# Computed Edits to a Nanobody Against an Actinomycete DNA Glycosylase

## Sequences and site

The target is a DNA glycosylase from Actinomycetes, and the sequence shown may be one domain of it. Enzymes of this class remove damaged or mismatched bases from DNA.

Target sequence: MRDRITDPCRLLVVGINPGRLSYAHDAPFAHPGNRFWPAFERAGITPYRVDATGGISEEDAAMLAELGIGFTNFVDRMTPRAADLKREELVAGGERVRVCVEKHKPRAVMVVGIGAYRDAYRKPGATRGLQPELLAGVPVWVVGNPSGLNAHETVDTLAESYREVWEASVGK

The binder is a nanobody of 113 residues, numbered sequentially along the chain rather than by an antibody scheme.

Starting nanobody: DVQLQASGGGSVQAGGSLRLSCVASQNISSFLFMGWYRQVPGSQRERVALIGKYHDFYAGSVEGRFTISRDNAKNSIYLQMNNLKPEDSAVYYCRAKKKTSYWGQGTQVTVSS

Computed backbone of the complex, before any changes:
Amino acid sequence: MRDRITDPCRLLVVGINPGRLSYAHDAPFAHPGNRFWPAFERAGITPYRVDATGGISEEDAAMLAELGIGFTNFVDRMTPRAADLKREELVAGGERVRVCVEKHKPRAVMVVGIGAYRDAYRKPGATRGLQPELLAGVPVWVVGNPSGLNAHETVDTLAESYREVWEASVGK
Amino acid sequence: DVQLQASGGGSVQAGGSLRLSCVASQNISSFLFMGWYRQVPGSQRERVALIGKYHDFYAGSVEGRFTISRDNAKNSIYLQMNNLKPEDSAVYYCRAKKKTSYWGQGTQVTVSS
Repeated sequence: MRDRITDPCRLLVVGINPGRLSYAHDAPFAHPGNRFWPAFERAGITPYRVDATGGISEEDAAMLAELGIGFTNFVDRMTPRAADLKREELVAGGERVRVCVEKHKPRAVMVVGIGAYRDAYRKPGATRGLQPELLAGVPVWVVGNPSGLNAHETVDTLAESYREVWEASVGK
Repeated sequence: DVQLQASGGGSVQAGGSLRLSCVASQNISSFLFMGWYRQVPGSQRERVALIGKYHDFYAGSVEGRFTISRDNAKNSIYLQMNNLKPEDSAVYYCRAKKKTSYWGQGTQVTVSS
């Protein structure tokens, strides 16, 4: 699945890797049970819920680009589950994302999954929220995994996290 | 089948204001979003402003000058256009989105220098 980043980039969303549907449709968070797009709407980032189940339309892609929202993953390789990834792939992905952040200089980075963040940057003690270390000079937030299978999040709890990051990325 | 009726276009001098209205034939709270688009001859239709369930979106070229609003009781949306510029001249279309999109007939806005 390709990166979706245009300059200027205000918020770079970093996923773990594409799932089956995201890979098939070249679209982030494409599974209909994924809470990402509903939470993005509830947070007030997009004016409506983007429908990614069959891919991102040109109109939706243009809106996301105009808002300055970019998408990348730690790992390009599709797996049915993030648990199928090897740790060394996430470590290599962490460096790739660091280079990406250095190039595009987003105002904020939002990593969608604490486990992947811990592995990618070798920070086993990291917790959710704003991270103490910058990534290539850019502040990083770690938020919960938006998978519909994640029992520890709801659309509302994700939206509160996303709103915090978004408000930090669009100004003081 | 949804019908949208746009009105409120007209001619104004630069710096002036206009208010567009769009009335839907059904309850507008059921739409994913509604909004305004505009088109000049020879160009593609461009997004101007959207009003969603929680938040609004504005194209950068109109932000701070245009305000979209909604009146559910009248099944209507509005576009308040302030500090109009000649480049705002276009045919303005309202849109409502459910599974598919419904479009109103356009209303012409002409801004003279």

Everything reported here is computed: a structure prediction model's own estimate of the interface, not a laboratory measurement, decides how each candidate is judged.

The site on the target combines helical residues (Glu41, Arg42, Glu59, Ala62, Met63, Glu66, Leu67) with a loop (Gly44, Thr46, Pro47, Tyr48). It therefore offers three acidic side chains, a greasy patch around Pro47, Met63 and Leu67, and exposed loop backbone.

In the starting model, CDR1 places Leu32 and Phe33 against target Tyr48. In CDR2, Leu50 covers Pro47 and Tyr48, Tyr54 lies on Glu41 and Arg42 and hydrogen-bonds to Arg42, His55 hydrogen-bonds to the backbone of Gly44, and Phe57 fills the patch formed by Pro47, Met63, Glu66 and Leu67. The framework adds Arg47, which forms salt bridges with Glu59 and Glu66 and rests on Met63, along with a Tyr37 hydrogen bond to Glu59 and a bond from the backbone of Gly60 to Glu66. Arg95 in CDR3 forms a salt bridge with Glu59. This design is the first reference.

## F33V and H55N

Two edits come together. In CDR1, F33V trims an aromatic side chain that rests on target Tyr48. In CDR2, H55N replaces a histidine that contacts Gly44 and hydrogen-bonds to its backbone.

The candidate is predicted to bind better and becomes the reference. Val33 still meets Tyr48, and Asn55 keeps both the contact and the hydrogen bond at Gly44, while Arg47 loses its salt bridge with Glu59. The contacts do not explain the gain; less bulk at one or both positions may help, but the edits cannot be separated.

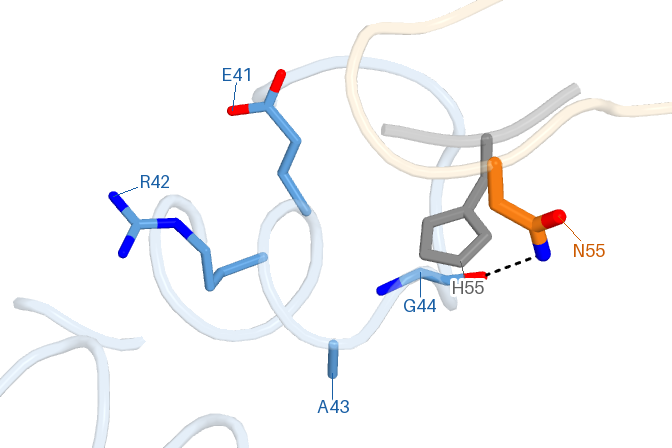
Close-up of H55N with target residues Glu41, Arg42, Ala43 and Gly44; the old side chain is gray, the new one orange and the target blue. These views use one predicted model apiece and draw its polar contacts as dashes; the discussion ignores those that don't recur across predictions.

## N55E and A59V

N55E puts a longer, negatively charged side chain where Asn55 hydrogen-bonds to the Gly44 backbone. A59V, also in CDR2, enlarges a small residue that only grazes target Glu66.

The predicted effect is strongly negative, and the reference stands. The model does not place the variant reliably, so no new contacts can be read. Added negative charge on a site rich in glutamates is one plausible problem, but the extra bulk at position 59 could contribute just as well.

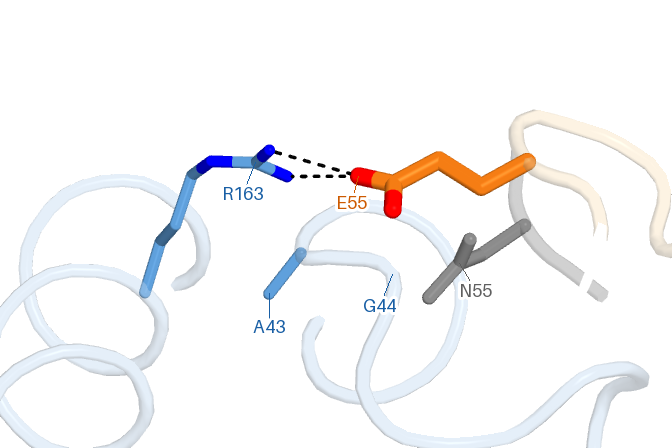
Close-up of N55E with target residues Ala43, Gly44 and Arg163.

## F57H

F57H changes the CDR2 phenylalanine that covers target Pro47, Met63, Glu66 and Leu67, exchanging a greasy ring for a smaller, more polar one.

This edit is expected to reduce affinity, and the reference is kept. His57 turns to the loop, hydrogen-bonding to the backbone of Gly44 and Ile45 and touching Thr46 and Pro47. Binder Lys97 also gains contact with Tyr48. These additions do not make up for the loss, probably because Met63 and Leu67 are left without their nonpolar partner.

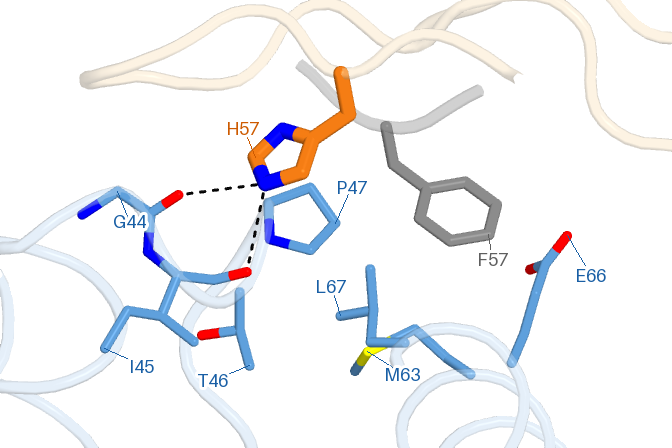
Close-up of F57H with target residues Gly44, Ile45, Thr46, Pro47, Met63, Glu66 and Leu67.

## Y54R

Tyr54 in CDR2 lies across target Glu41 and Arg42 and hydrogen-bonds to Arg42. Y54R replaces it with a long, positively charged side chain.

The candidate is predicted to bind far worse, so the reference does not change. Arg54 does form a salt bridge with Glu41, and Arg47 regains contact with Glu59 through a salt bridge and a backbone hydrogen bond. However, Arg54 also sits close to Arg42, and repulsion between the two positive charges likely offsets what is gained.

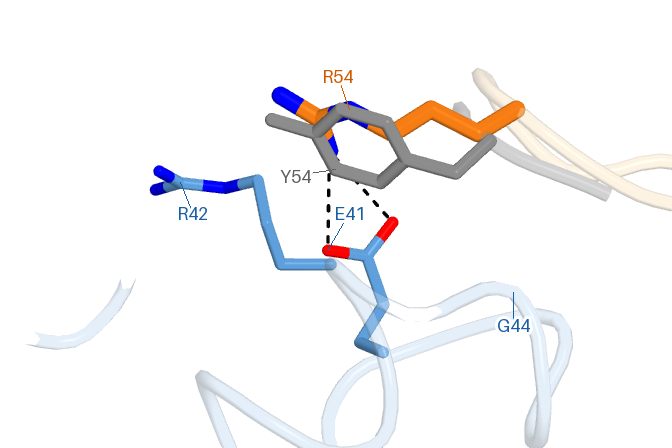
Close-up of Y54R with target residues Glu41, Arg42 and Gly44.

## Y58R and A59N

These neighbors lie at the end of CDR2. Tyr58 has no steady contact with the target, and Ala59 only grazes Glu66. Y58R introduces a positive charge, and A59N a larger polar side chain.

Together they are expected to reduce affinity greatly, leaving the reference in place. The variant's position on the target is too uncertain for its contacts to be interpreted. Nothing here tells which edit is responsible.

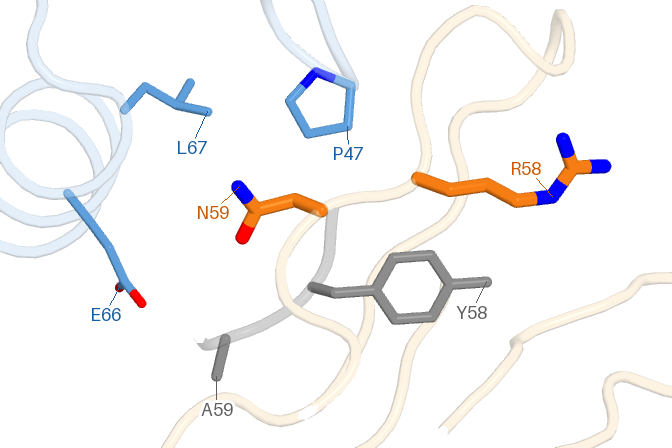
Close-up of Y58R and A59N, laid onto the earlier design's pose, with target residues Pro47, Glu66 and Leu67.

## Y58A

Y58A edits position 58 alone, cutting the tyrosine back to a methyl group. The original ring makes no steady contact with the target.

The predicted effect is negative, and the reference remains as it was. Ala58 makes no steady contact either, so the interface does not explain the result. Tyr58 may instead support the shape of CDR2 from within the nanobody, though the model does not show this directly.

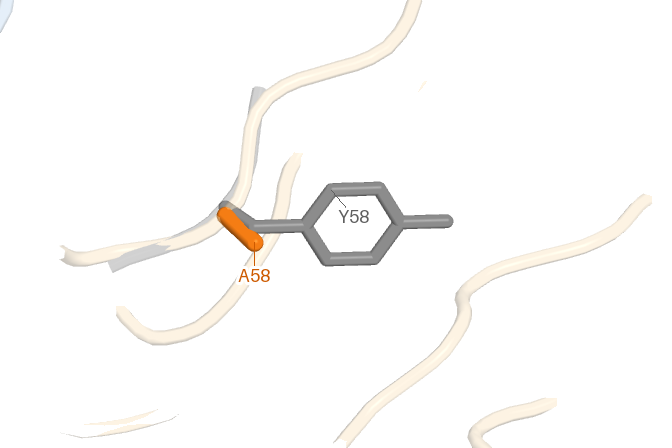
Close-up of Y58A, where no target residue is close enough to be drawn.

## Y54V

Y54V returns to the tyrosine over Glu41 and Arg42, this time substituting a small, nonpolar side chain that cannot hydrogen-bond.

The edit is predicted to weaken binding by a wide margin, and the reference holds. Val54 touches Gly44 and no longer covers Glu41 or Arg42. A short aliphatic group probably cannot span the surface that the larger ring reaches.

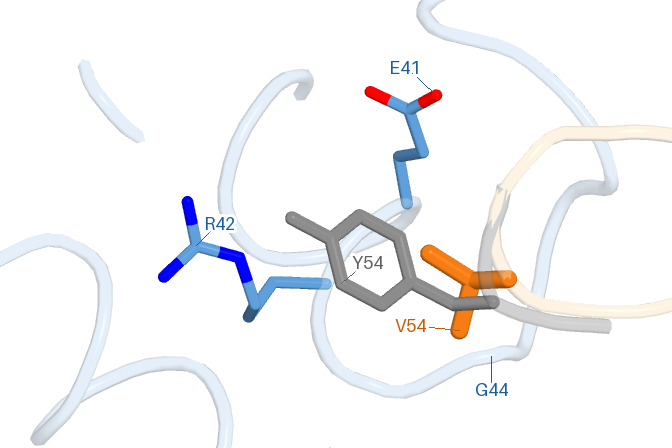
Close-up of Y54V with target residues Glu41, Arg42 and Gly44.

## G52K and K53H

Both edits are in CDR2. Gly52 lightly touches target Pro47, and G52K gives it a long, charged side chain. Lys53 brushes Glu41 and Pro47, and K53H exchanges it for a histidine.

The candidate is predicted to bind far worse and is not carried forward. Its placement is not modelled with confidence, so contacts offer no guide. A large side chain in place of glycine may crowd the loop, but this pair alone cannot assign the loss.

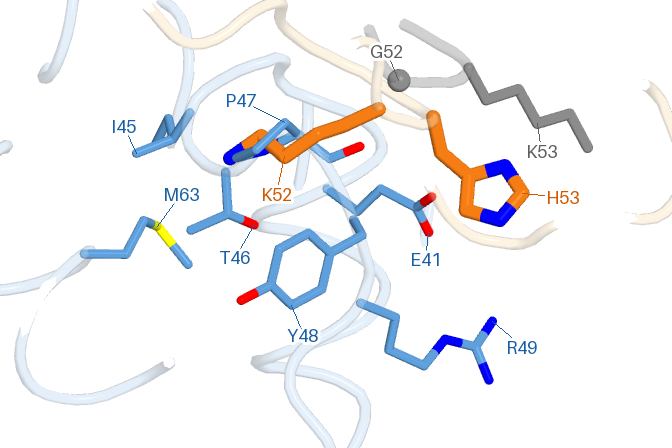
Close-up of G52K and K53H, laid onto the earlier design's pose, with target residues Glu41, Ile45, Thr46, Pro47, Tyr48, Arg49 and Met63.

## F57M

Position 57 is edited again. F57M replaces the phenylalanine on Pro47, Met63, Glu66 and Leu67 with a flexible, nonpolar side chain.

The predicted effect is positive, and this candidate becomes the reference, now carrying Val33, Asn55 and Met57. Met57 touches the same four target residues. Its flexibility may let it settle into the patch more easily than a rigid ring, while its nonpolar character is retained, unlike in F57H.

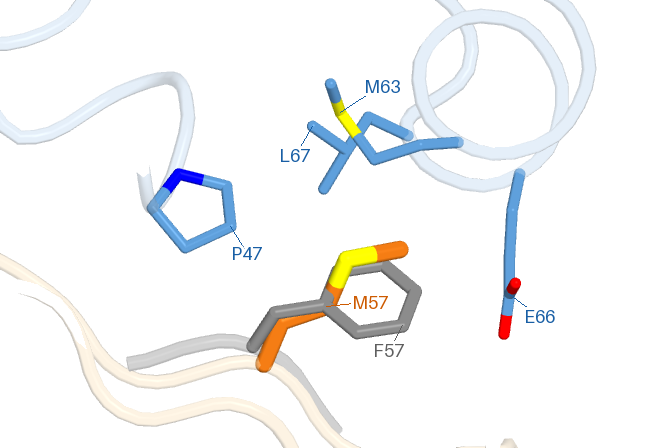
Close-up of F57M with target residues Pro47, Met63, Glu66 and Leu67.

## L32E

Leu32 in CDR1 rests on target Tyr48. L32E replaces this nonpolar side chain with a negatively charged one.

No real change in affinity is predicted, and the reference is retained. Glu32 only skims Pro47, and the contact with Tyr48 is gone. Leu32 therefore seems to contribute little, as might be expected at the margin of the interface.

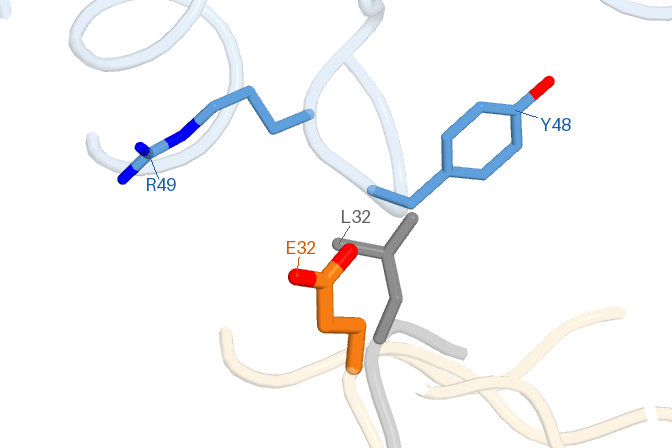
Close-up of L32E with target residues Tyr48 and Arg49.

## L50F and G52A

In CDR2, L50F swaps the leucine that rests on target Pro47 for a bulkier aromatic residue. G52A adds a methyl group to the glycine that lightly touches the same proline.

Affinity is expected to fall sharply, and the reference stays. The model gives no dependable placement for the variant. Excess bulk against Pro47 is a reasonable suspicion, but the two contributions remain entangled.

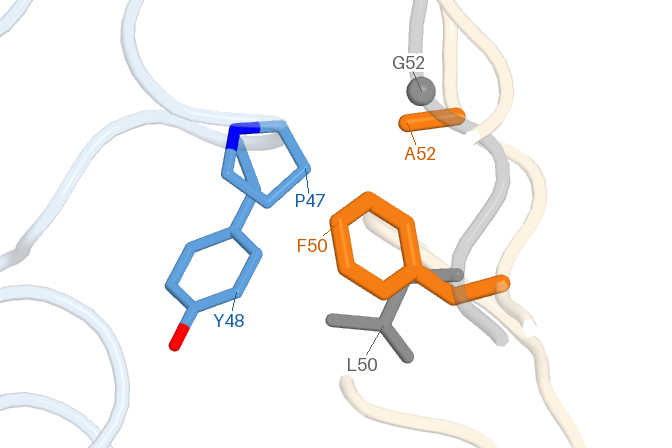
Close-up of L50F and G52A with target residues Pro47 and Tyr48.

## K53H

K53H, seen earlier beside G52K, is now made alone. Lys53 brushes target Glu41 and Pro47.

The candidate is predicted to bind about as well as the reference, which is left unchanged. His53 makes the same light contacts, in keeping with a position that bears little of the interface. The result suggests that G52K, or its combination with K53H, accounts for the earlier loss, although the reference has since gained Met57.

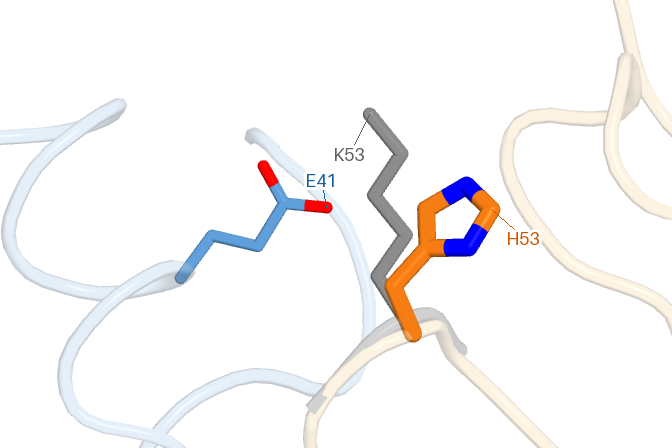
Close-up of K53H with target residue Glu41.

## Y54H

Y54H keeps an aromatic ring over target Glu41 and Arg42, but a smaller one without tyrosine's hydroxyl group.

A large loss of affinity is predicted, and the reference persists. His54 still lies on both Glu41 and Arg42, so the listed contacts do not account for the size of the drop. The smaller ring may simply cover the two residues less well.

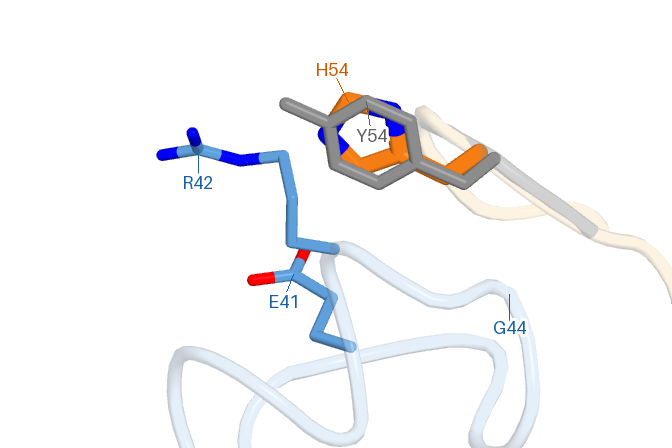
Close-up of Y54H with target residues Glu41, Arg42 and Gly44.

## N55S

N55S shortens the CDR2 side chain that contacts Gly44 and hydrogen-bonds to its backbone, while keeping it polar and uncharged.

This edit is expected to enhance affinity, and the candidate becomes the reference, with Val33, Ser55 and Met57 in place. Ser55 preserves both the contact and the hydrogen bond at Gly44. The contacts do not separate the two versions, though a compact polar group may fit more easily beside the loop.

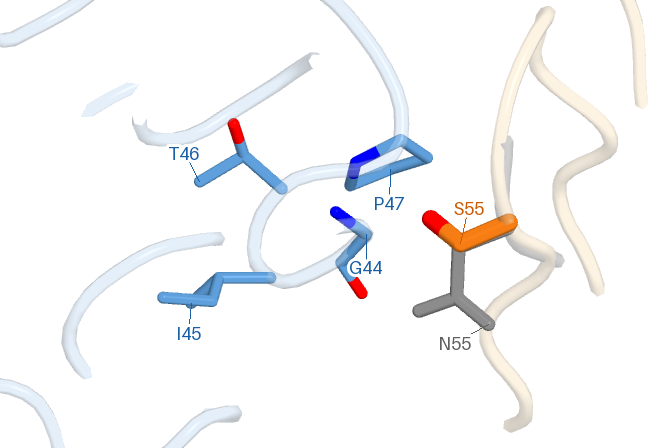
Close-up of N55S with target residues Gly44, Ile45, Thr46 and Pro47.

## L32I and Y54S

L32I is a conservative change to a CDR1 side chain that now only skims target Pro47 and Tyr48. Y54S replaces the tyrosine on Glu41 and Arg42, which also hydrogen-bonds to Arg42, with a small polar residue.

The pair is predicted to bind far worse, and the reference is unaffected. Ile32 keeps the same light touches. Ser54 hydrogen-bonds to the backbone of Glu41 but gives up the broad contact with Arg42. Lost size at position 54 is the likelier cause, though the pair does not prove it.

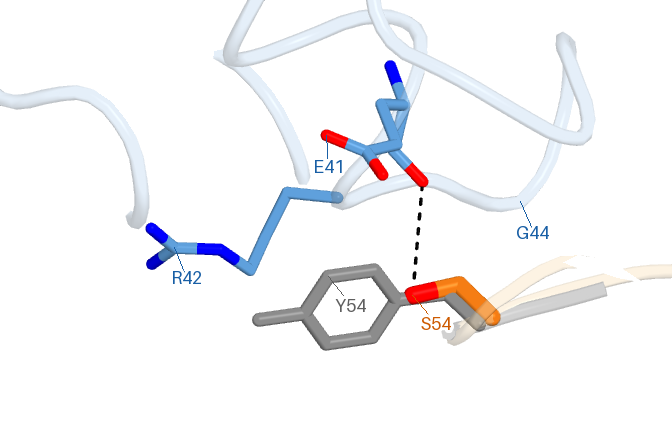
Close-up of Y54S with target residues Glu41, Arg42 and Gly44.

## D56T

Asp56 in CDR2 has no steady contact with the target. D56T removes its negative charge and leaves a polar side chain of similar size.

The predicted effect is neutral, and the reference stays in place. Thr56 makes no steady contact either, which fits a side chain that takes no direct part in the interface.

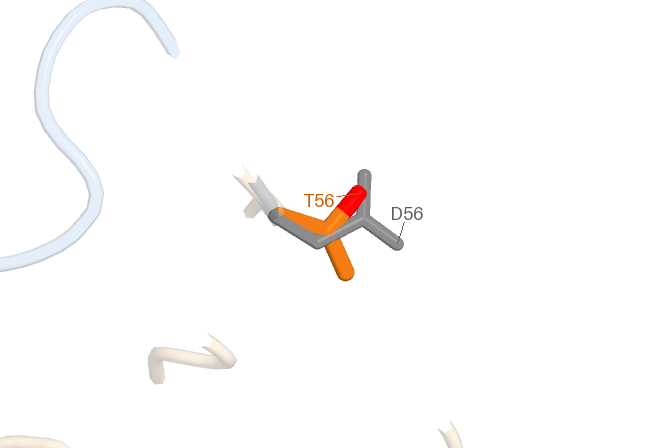
Close-up of D56T, where no target residue is close enough to be drawn.

## L50Y

L50Y tests an aromatic residue at position 50 by itself. Leu50 rests on target Pro47 and Tyr48.

The predicted effect is strongly negative, so the reference is kept. Tyr50 still covers both residues and even adds a hydrogen bond to Glu59. That extra bond evidently does not compensate, perhaps because the larger ring strains a space that suits leucine.

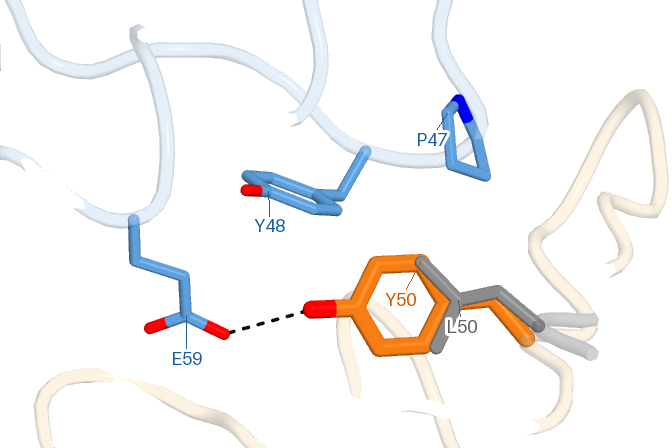
Close-up of L50Y with target residues Pro47, Tyr48 and Glu59.

## V33Y and G52Y

V33Y puts a large aromatic side chain back at the CDR1 position that rests on target Tyr48. G52Y places another on the CDR2 glycine that lightly touches Pro47.

The candidate is predicted to bind far worse and is set aside. Its pose is too uncertain to read contacts from. Two added rings may crowd the interface, but neither can be blamed individually.

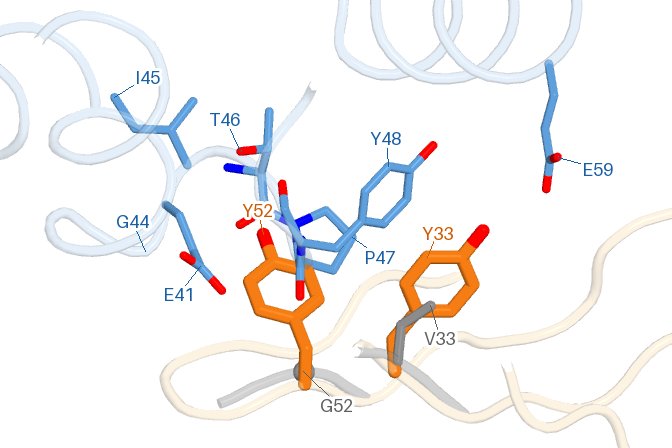
Close-up of V33Y and G52Y, laid onto the earlier design's pose, with target residues Glu41, Gly44, Ile45, Thr46, Pro47, Tyr48 and Glu59.

## The final design

The overall best is the last reference, which differs from the starting nanobody by F33V, H55S and F57M. It is predicted to bind far better than the start, with a confidently modelled interface.

Final nanobody: DVQLQASGGGSVQAGGSLRLSCVASQNISSFLVMGWYRQVPGSQRERVALIGKYSDMYAGSVEGRFTISRDNAKNSIYLQMNNLKPEDSAVYYCRAKKKTSYWGQGTQVTVSS

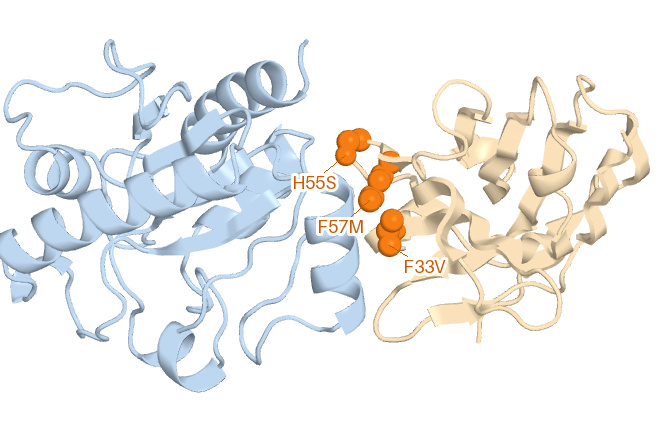
The whole final complex, with the target pale blue, the binder pale orange and the side chains that differ from the start shown as orange spheres.

## What this target wants from a binder

The predictions favor a CDR2 that carries most of the interface. Position 54 calls for tyrosine over target Glu41 and Arg42: arginine, valine and histidine each bring a large predicted loss, as does serine alongside L32I. Neither a salt bridge to Glu41 nor a smaller ring is an adequate substitute.

Position 55 favors a small, uncharged polar side chain that can hydrogen-bond to the Gly44 backbone. Serine is predicted to improve on asparagine; glutamate fares badly, though only in company with A59V. Position 57 needs a nonpolar side chain for the patch around Pro47, Met63 and Leu67, with flexible methionine preferred to phenylalanine and polar histidine disfavored.

Position 50 favors leucine against Pro47 and Tyr48, and aromatic replacements are best avoided. Glycine at 52 also looks worth keeping, since every candidate that replaces it is predicted to do far worse, but each carries a second edit. Valine at 33 belongs to the best design, though its own contribution is never isolated.

Around this core, basic residues answer the target's acids: in the final model, Arg47 pairs with Glu66, while Arg95 and Lys97 pair with Glu59. None of the three is edited, so their importance is inferred from contacts alone. Positions 32, 53 and 56 tolerate the single edits tried. Tyr58 is a caution: it has no steady contact with the target, yet trimming it is predicted to cost affinity, so a residue that looks idle is not always free to change.